Antibody Fv variants against a Natronoarchaeum DUF7344 protein

The target was a DUF7344 domain-containing protein from Natronoarchaeum, and the sequence used may represent a single domain.

Target sequence: MIPAHDILDALAHGRRRNVCEVVAAAEREFLPLEEVSERVASRDHDGADPQTVRVELHHVHLPKLDDAGLLEYDHELNTVRYESDPVVESIADGAEPLEAARALTDAE

The binder was an antibody Fv with heavy (HC) and light (LC) chains.

Starting sequence: VH: EVHLLESGGNLVQPGGSLRLSCAASGFTLSDYSSSWVRQAPGKGLEWVSGVSWRMKRKDYADAVKGRFTITRDNSKNTLYLQMNSLRAEDTAIYYCAKKEQLRYGAEMDSWGQGTLVTVSS VL: DIQMTQSPSSLSASVGDRVTITCQASQDISIYLAWYQQKPGKAPELRIYDASNLHTGVPSRFSGSGSGTDFTFTISSLQPEDIATYYCQQDYTNKYTFGPGTKVDIK

Backbone model:
Amino acid sequence: MIPAHDILDALAHGRRRNVCEVVAAAEREFLPLEEVSERVASRDHDGADPQTVRVELHHVHLPKLDDAGLLEYDHELNTVRYESDPVVESIADGAEPLEAARALTDAE
Amino acid sequence: EVHLLESGGNLVQPGGSLRLSCAASGFTLSDYSSSWVRQAPGKGLEWVSGVSWRMKRKDYADAVKGRFTITRDNSKNTLYLQMNSLRAEDTAIYYCAKKEQLRYGAEMDSWGQGTLVTVSS
Amino acid sequence: DIQMTQSPSSLSASVGDRVTITCQASQDISIYLAWYQQKPGKAPELRIYDASNLHTGVPSRFSGSGSGTDFTFTISSLQPEDIATYYCQQDYTNKYTFGPGTKVDIK
């Protein structure tokens, strides 16, 4: 079980919340880093460069989301694997990070 | 060797129920997403249902939603399809399949040989 | 749900002929399309994934192309062992759908 503060830290950055929205909306098990980067860039206040987003997702954001148990990221294959997570789905439905963290405890 | 073996197909009356099994060997079923795909006699392939590798996500074709339930028993390395309220149009060969994904490169083709379900009065 | 169509429904060709099958999706599915071969009395086998990538062990005479809504499967030189029904399948979402199939025979 991941502590609620680790979930809140993982969701503290808008780009990480945008990743949650992207993976939930795709309804696919695997997404390449390039596709996640393009979709996050389009949500990130217009004008974000997908290559800059890709670098940040690869090195910072996807590892943090993986460490929080919200998705899996394969550094070697540059691939996100996602099935379903109550925190991620709550964020995708418009919840604030604190409300989403409570979804994990309520889903138990 | 990777192998999937379906069983449980039978003749059943409309409104009846069946449970199909798909026993996997040579690999761990819970490492992969799995699906049931059916093929009515002389017809094409129709995806029926799928389950994610840790069973947190289950999906159903609209034609079977509410009537069929996909489950998996990891201790037996076996996938199941519980089919209720069966209709004549559910008559088909039912295949189980491991999802073809390139997480680690190309995986081998993993379909069973199928089990026949006949729904007839 | 995403609907898939295929054309033609059947064809006959001579050994060595180039065979082309098309598949259309009811919406943009990017490159997330697979092609399966089903020989008579057998389970389907994956041939092409992500529109254009050959699955392991698939002969180079098979190819795929397309993106968005329009996809093409080609056998550059038909062989007797290629007698089968070919299906496209979208995997854009976890609710997969197949095309109706194209039966390929030898004249």

The target site combined loop residues Glu27, Arg28, Glu29, Glu83 and Ser84, strand residues Phe30, Pro32, Glu72, Thr79 and Arg81, and helix residues Ala26, Glu35 and Arg39. Numbering is sequential along each chain, and residues without an HC or LC label belong to the target. All structures, and all judgments of whether binding rose, fell or held, were computed rather than measured. Each variant was built on and compared with the best design so far, called the reference.

For HC W53I/R103G, the model expected binding to rise. In CDR-H2, HC Trp53 had lain against Glu29, Arg81, Tyr82 and Glu83. The smaller isoleucine kept the Arg81 packing and made a backbone hydrogen bond to Glu29. HC Lys56 gained a backbone bond to Glu83, although HC Asp31 lost its bond to Arg81 and HC Arg54 came close to that like charge. HC position 103 had no steady contact either way. The loop may have seated better without the bulky ring, but neither substitution was tested alone. This variant became the reference.

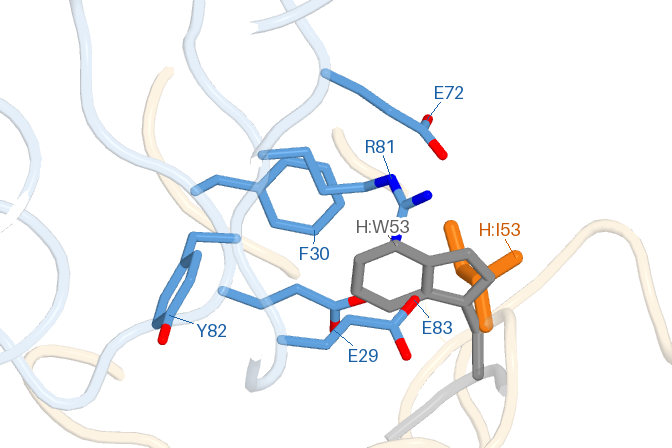
HC W53I near Glu29, Arg81, Tyr82 and Glu83, with the old side chain gray, the new one orange and target residues blue. In every panel, a dashed line is a polar contact in that particular model; the text follows the consensus of the predictions, so the two can differ.

The predicted outcome of HC Q101L for engagement of the target was no change. In CDR-H3, glutamine had touched Phe30 and Thr79 and hydrogen-bonded to the latter. Leucine kept only the Phe30 contact, while LC Tyr32 gained packing on Glu35. Nonpolar contact with the aromatic ring may have offset the lost bond. The reference stayed.

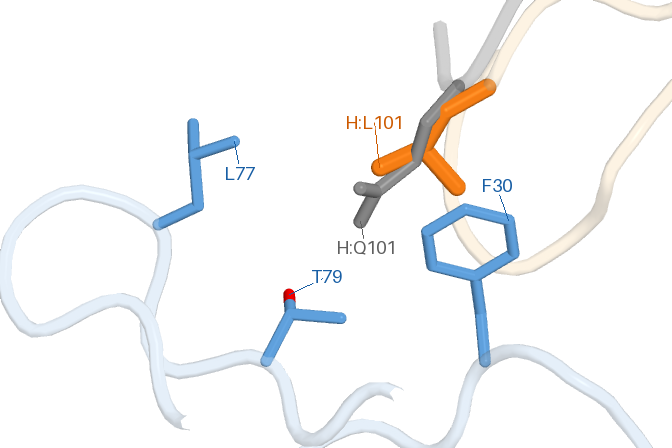
HC Q101L with Phe30, Leu77 and Thr79.

The thing to know about HC Y104H/G105F was that it weakened the modelled interaction. Histidine packed on Pro32 as tyrosine had, and phenylalanine reached Arg28 and Pro32 where glycine had made no steady contact. However, HC Gln101 lost its bond to Thr79. The added ring may have displaced CDR-H3, or the loop may have needed glycine's flexibility. Both substitutions were dropped.

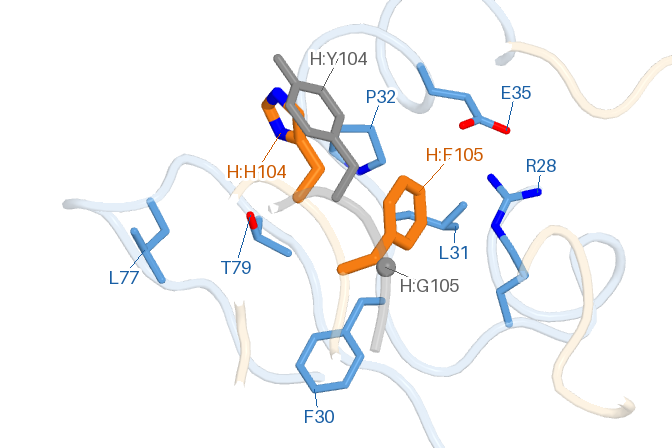
HC Y104H/G105F near Arg28, Phe30 and Pro32.

The HC S52T/K56L/Y104V form was predicted to grip the target more tightly. HC Thr52 kept serine's hydrogen bond and packing with Glu83 and also touched Glu29, plausibly through its extra methyl group. HC Leu56 held Glu83 as lysine had, by packing and a backbone bond, and HC Val104 took over the Pro32 contact. LC Tyr92 gained a hydrogen bond to Arg39. No single substitution could be credited, and all three were carried forward.

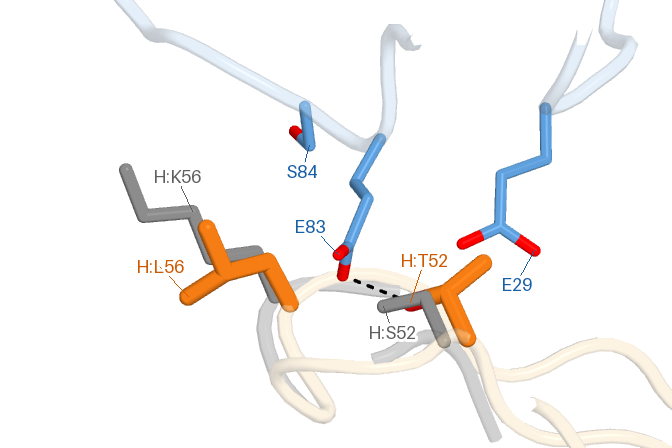
HC S52T/K56L with Glu29, Glu83 and Ser84.

HC I53P/R57Y with LC D91E was evaluated for its effect on binding, and the computed call was strongly unfavorable. HC Pro53 packed on Arg81 and Glu83 but lost the Glu29 bond, consistent with proline's lack of a backbone NH. HC Tyr57 rested on Ser84, giving up arginine's salt bridge to Glu27. HC Arg54 also lost its salt bridge to Glu72, and HC Met55 its backbone bond to Glu83. LC residue 91 only grazed Arg28 in either form. The damage probably centered on CDR-H2, and the variant was discarded.

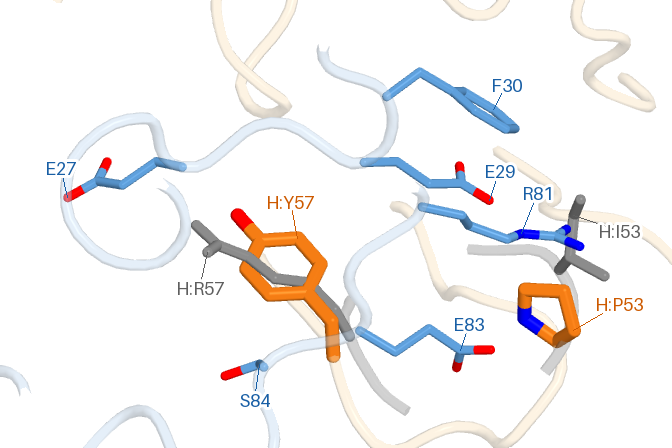
HC I53P/R57Y near Glu27, Glu29, Arg81, Glu83 and Ser84.

Between the reference and HC I53V with LC N94R, the better predicted binder was the reference. The shorter HC Val53 lost the Glu29 bond and made only glancing contacts. In CDR-L3, LC Arg94 kept the backbone pairing with Glu27, but replaced asparagine's other bonds, to the Glu27 and Glu29 backbones, with bonds to those of Arg28, Tyr82 and Glu83. LC Tyr32 lost its bond to Arg28. Arginine's longer reach apparently did not make up for these losses.

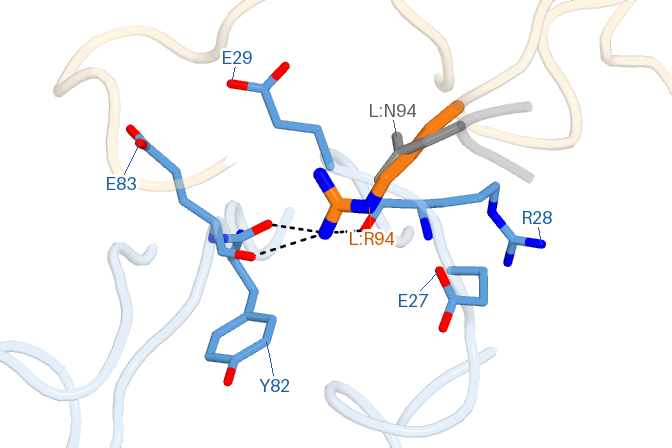
LC N94R with Glu27, Arg28, Glu29, Tyr82 and Glu83.

For HC Q101L, tried again on the reference that now carried HC S52T/K56L/Y104V, the model expected binding to rise. Leucine once more kept the Phe30 packing and gave up the Thr79 hydrogen bond. A nonpolar side chain suits an aromatic partner, and neighboring HC Val104 may have altered the fit, but the contacts did not explain why the outcome differed this time. HC Leu101 joined the reference.

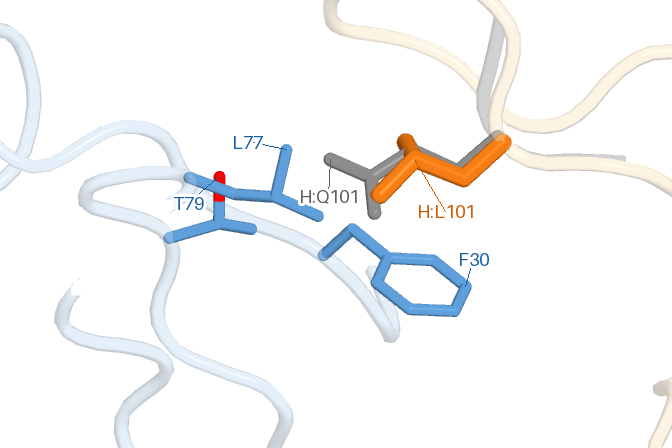
HC Q101L beside Phe30, Leu77 and Thr79.

The predicted outcome of HC S33T/R54G/L101P was a large loss. In CDR-H1, threonine preserved serine's hydrogen bond to Glu29. HC Gly54 kept the backbone bond to Glu83 but lost arginine's packing there and its salt bridge to Glu72, while HC Pro101 scarcely reached Phe30. Losing a charge pair and a nonpolar contact together probably outweighed any relief from repulsion by Arg81. None was kept.

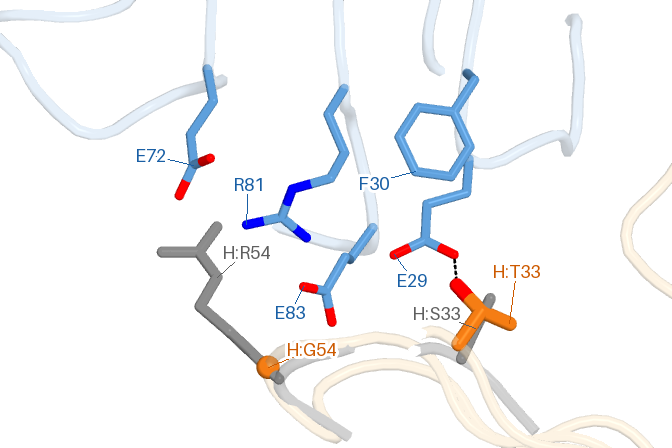
HC R54G/S33T near Glu29, Glu72, Arg81 and Glu83.

The thing to know about HC V104K/A106N was that it left the modelled interaction about the same. Lysine packed on Pro32 as valine had, presumably through its hydrocarbon stretch, and added a backbone bond to Arg28. Asparagine retained alanine's contact with Phe30. With both contacts preserved and no evident gain, the reference stayed.

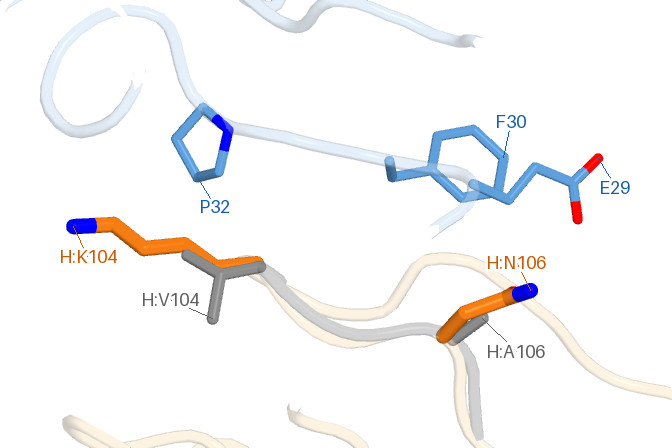
HC V104K/A106N with Glu29, Phe30 and Pro32.

The HC S33R form was predicted to grip the target far less tightly. Serine had hydrogen-bonded to Glu29, whereas with arginine no reliable complex could be modelled. Although its charge complemented glutamate, arginine was probably too large for this space. HC Ser33 was retained.

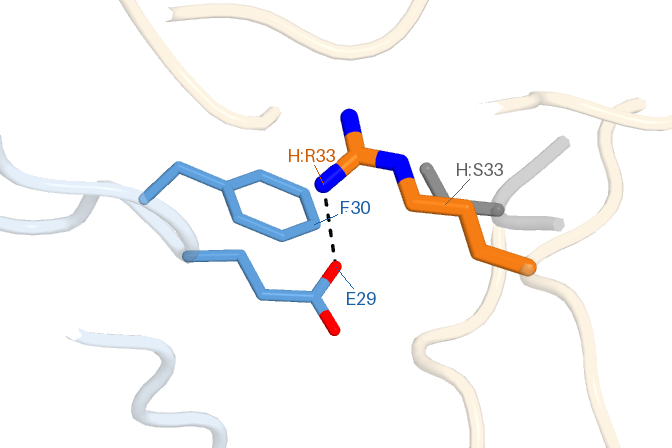
HC S33R with Glu29 and Phe30.

The reversion HC L56K was evaluated, and the computed call on binding was neutral. Both side chains packed on Glu83 and both residues bonded to it through the backbone. HC Ile53 gained a backbone bond there too. Lysine formed no salt bridge, which suggested that charge mattered little at this position. HC Leu56 stayed.

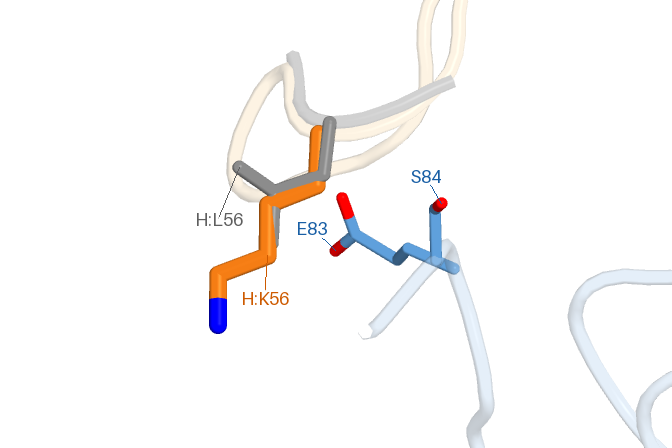
HC L56K with Glu83 and Ser84.

Between the reference and HC L56K/A106N, the better predicted binder was the reference, by a wide margin. HC Lys56 again preserved the Glu83 contacts, but HC Asn106 now packed on Arg28, leaving the Phe30 contact that alanine had made. Arg28 lost its bonds to LC Tyr32 and LC Tyr92 and gained a salt bridge and backbone bond with LC Asp91. Since HC L56K alone had been neutral, suspicion fell on the asparagine, although it had been tolerated beside HC Lys104. Its effect seemed to depend on context.

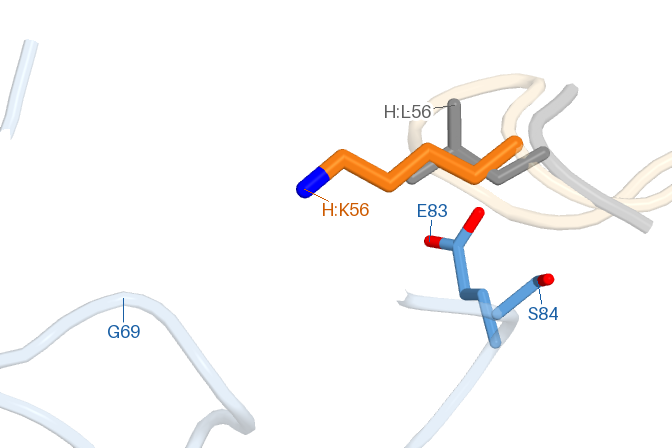
HC L56K near Gly69, Glu83 and Ser84.

For HC L101Q/V104L with LC Y92H, the model expected binding to fall. HC Gln101 stayed on Phe30 and restored the Thr79 bond, and HC Leu104 kept the Pro32 contact and added a backbone bond to Arg28, as did LC Asp91. LC His92 retained tyrosine's backbone bond to Arg28 but lost the bond to Arg39. That loss and the removal of the previously beneficial HC Leu101 could each have contributed. The variant was set aside.

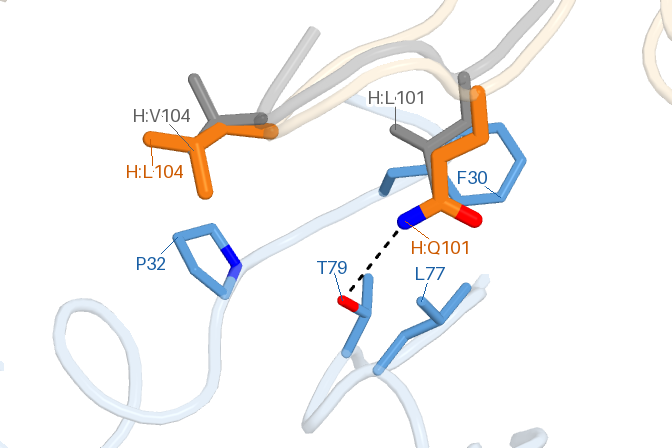
HC L101Q/V104L with Phe30, Pro32, Leu77 and Thr79.

The predicted outcome of HC E107T was no change. Neither glutamate nor threonine at this CDR-H3 position touched the target steadily, so removing the negative charge probably had little to act on, even against a glutamate-rich site. The reference stayed.

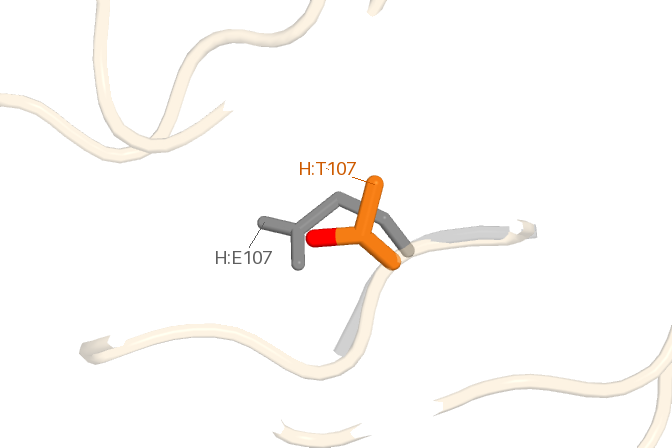
HC E107T, with no target residue close enough to be drawn.

The thing to know about HC I53W with LC Y32D/Y92Q was that it greatly weakened the modelled interaction. No dependable pose emerged. In the reference, HC Ile53 had contacted Glu29 and Arg81, LC Tyr32 in CDR-L1 had bonded to Arg28 and Glu35, and LC Tyr92 to Arg28 and Arg39. The starting design had accommodated HC Trp53, so losing both tyrosines and placing an aspartate near Glu35 seemed the likelier causes. All three substitutions were dropped.

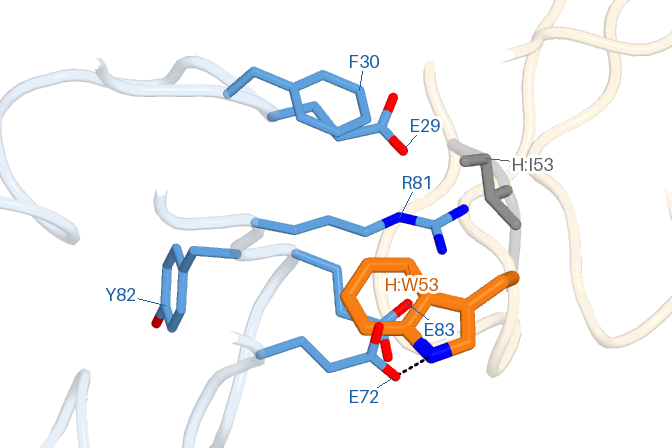
HC I53W near Glu29, Arg81, Tyr82 and Glu83.

The form with HC I53T/A106F and LC N94K was predicted to grip the target far less tightly. It too could not be placed with confidence. The substitutions shortened the HC side chain against Arg81, put a large ring where HC Ala106 had met Phe30, and removed the LC Asn94 amide from beside the Glu27 and Glu29 backbones. Any of these could have upset the fit, and none was kept.

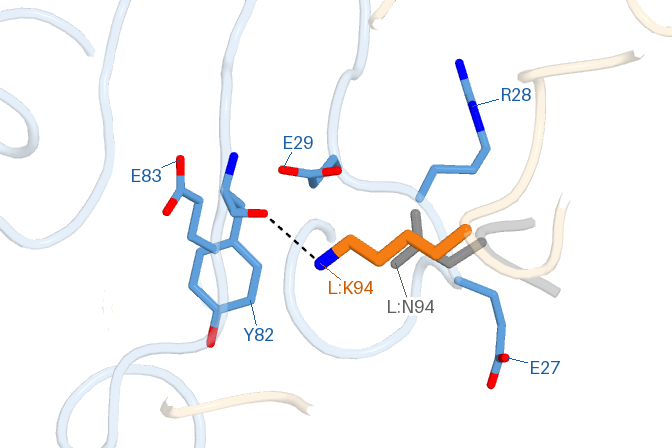
LC N94K with Glu27, Arg28, Glu29, Tyr82 and Glu83.

HC S33G was evaluated, and the computed call on binding was neutral. Glycine lost serine's hydrogen bond to Glu29 and made no steady contact. Taken with the arginine result, this suggested that small size mattered more here than the bond. HC Ser33 stayed.

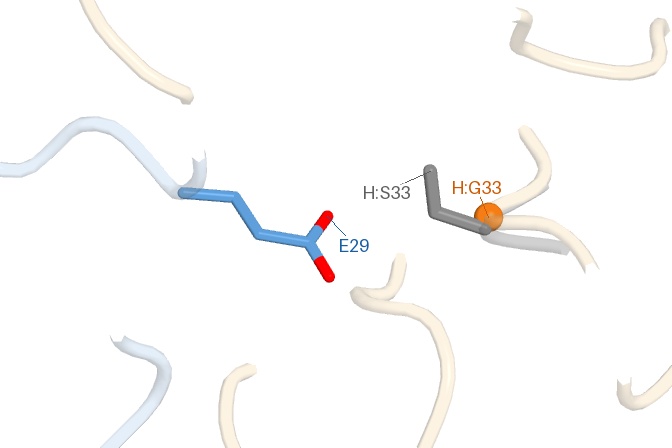
HC S33G with Glu29.

Between the reference and HC R57K, neither was predicted to bind better. Lysine kept the packing on Glu83 but lost arginine's packing and salt bridge with Glu27. That salt bridge therefore seemed dispensable, at least with a positive side chain still present. The reference stayed.

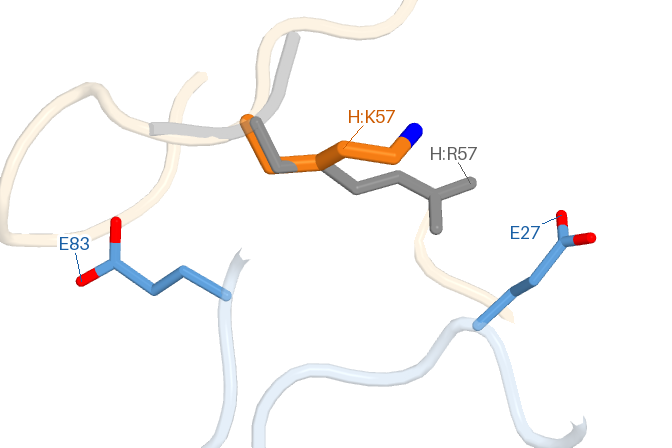
HC R57K with Glu27 and Glu83.

The best design overall carried HC S52T/W53I/K56L/Q101L/R103G/Y104V and an unchanged LC. It was predicted to bind far better than the starting design, with a confidently modelled interface.

Final sequence: VH: EVHLLESGGNLVQPGGSLRLSCAASGFTLSDYSSSWVRQAPGKGLEWVSGVTIRMLRKDYADAVKGRFTITRDNSKNTLYLQMNSLRAEDTAIYYCAKKELLGVGAEMDSWGQGTLVTVSS VL: DIQMTQSPSSLSASVGDRVTITCQASQDISIYLAWYQQKPGKAPELRIYDASNLHTGVPSRFSGSGSGTDFTFTISSLQPEDIATYYCQQDYTNKYTFGPGTKVDIK

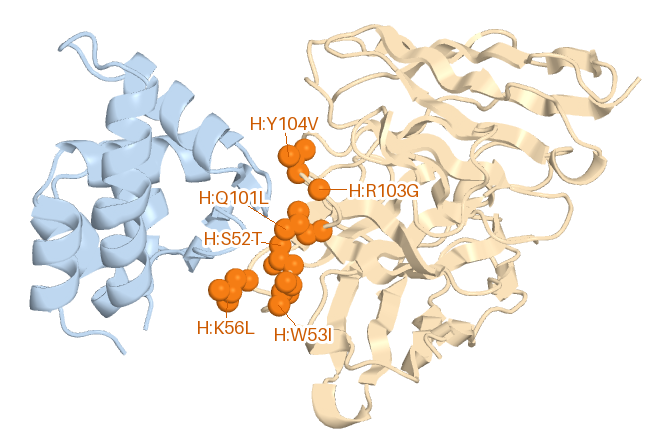
The final complex, with the target pale blue, the binder pale orange and side chains that differ from the start as orange spheres.

Overall, the predictions favored a CDR-H2 held against Glu83, largely by backbone bonds, with HC Thr52 supplying a hydroxyl, HC Ile53 packing on Arg81 and HC Arg54 pairing with Glu72. In CDR-H3 they favored modest nonpolar side chains, with HC Leu101 and HC Ala106 on Phe30 and HC Val104 on Pro32. On the LC they favored keeping Tyr32 and Tyr92 to bond with the target's Arg28, Glu35 and Arg39, and LC Asn94 to bond with the backbone around Glu27. HC position 33 needed to be small, while HC 56 and 57 accepted lysine and HC 107 accepted threonine.

The clearest thing to avoid was arginine at HC 33, despite the neighboring glutamate. The predictions also disfavored combinations that put proline at HC 53 or 101, removed HC Arg54, added phenylalanine at HC 105 or 106, or replaced the LC tyrosines or LC Asn94, although those substitutions were never tested singly.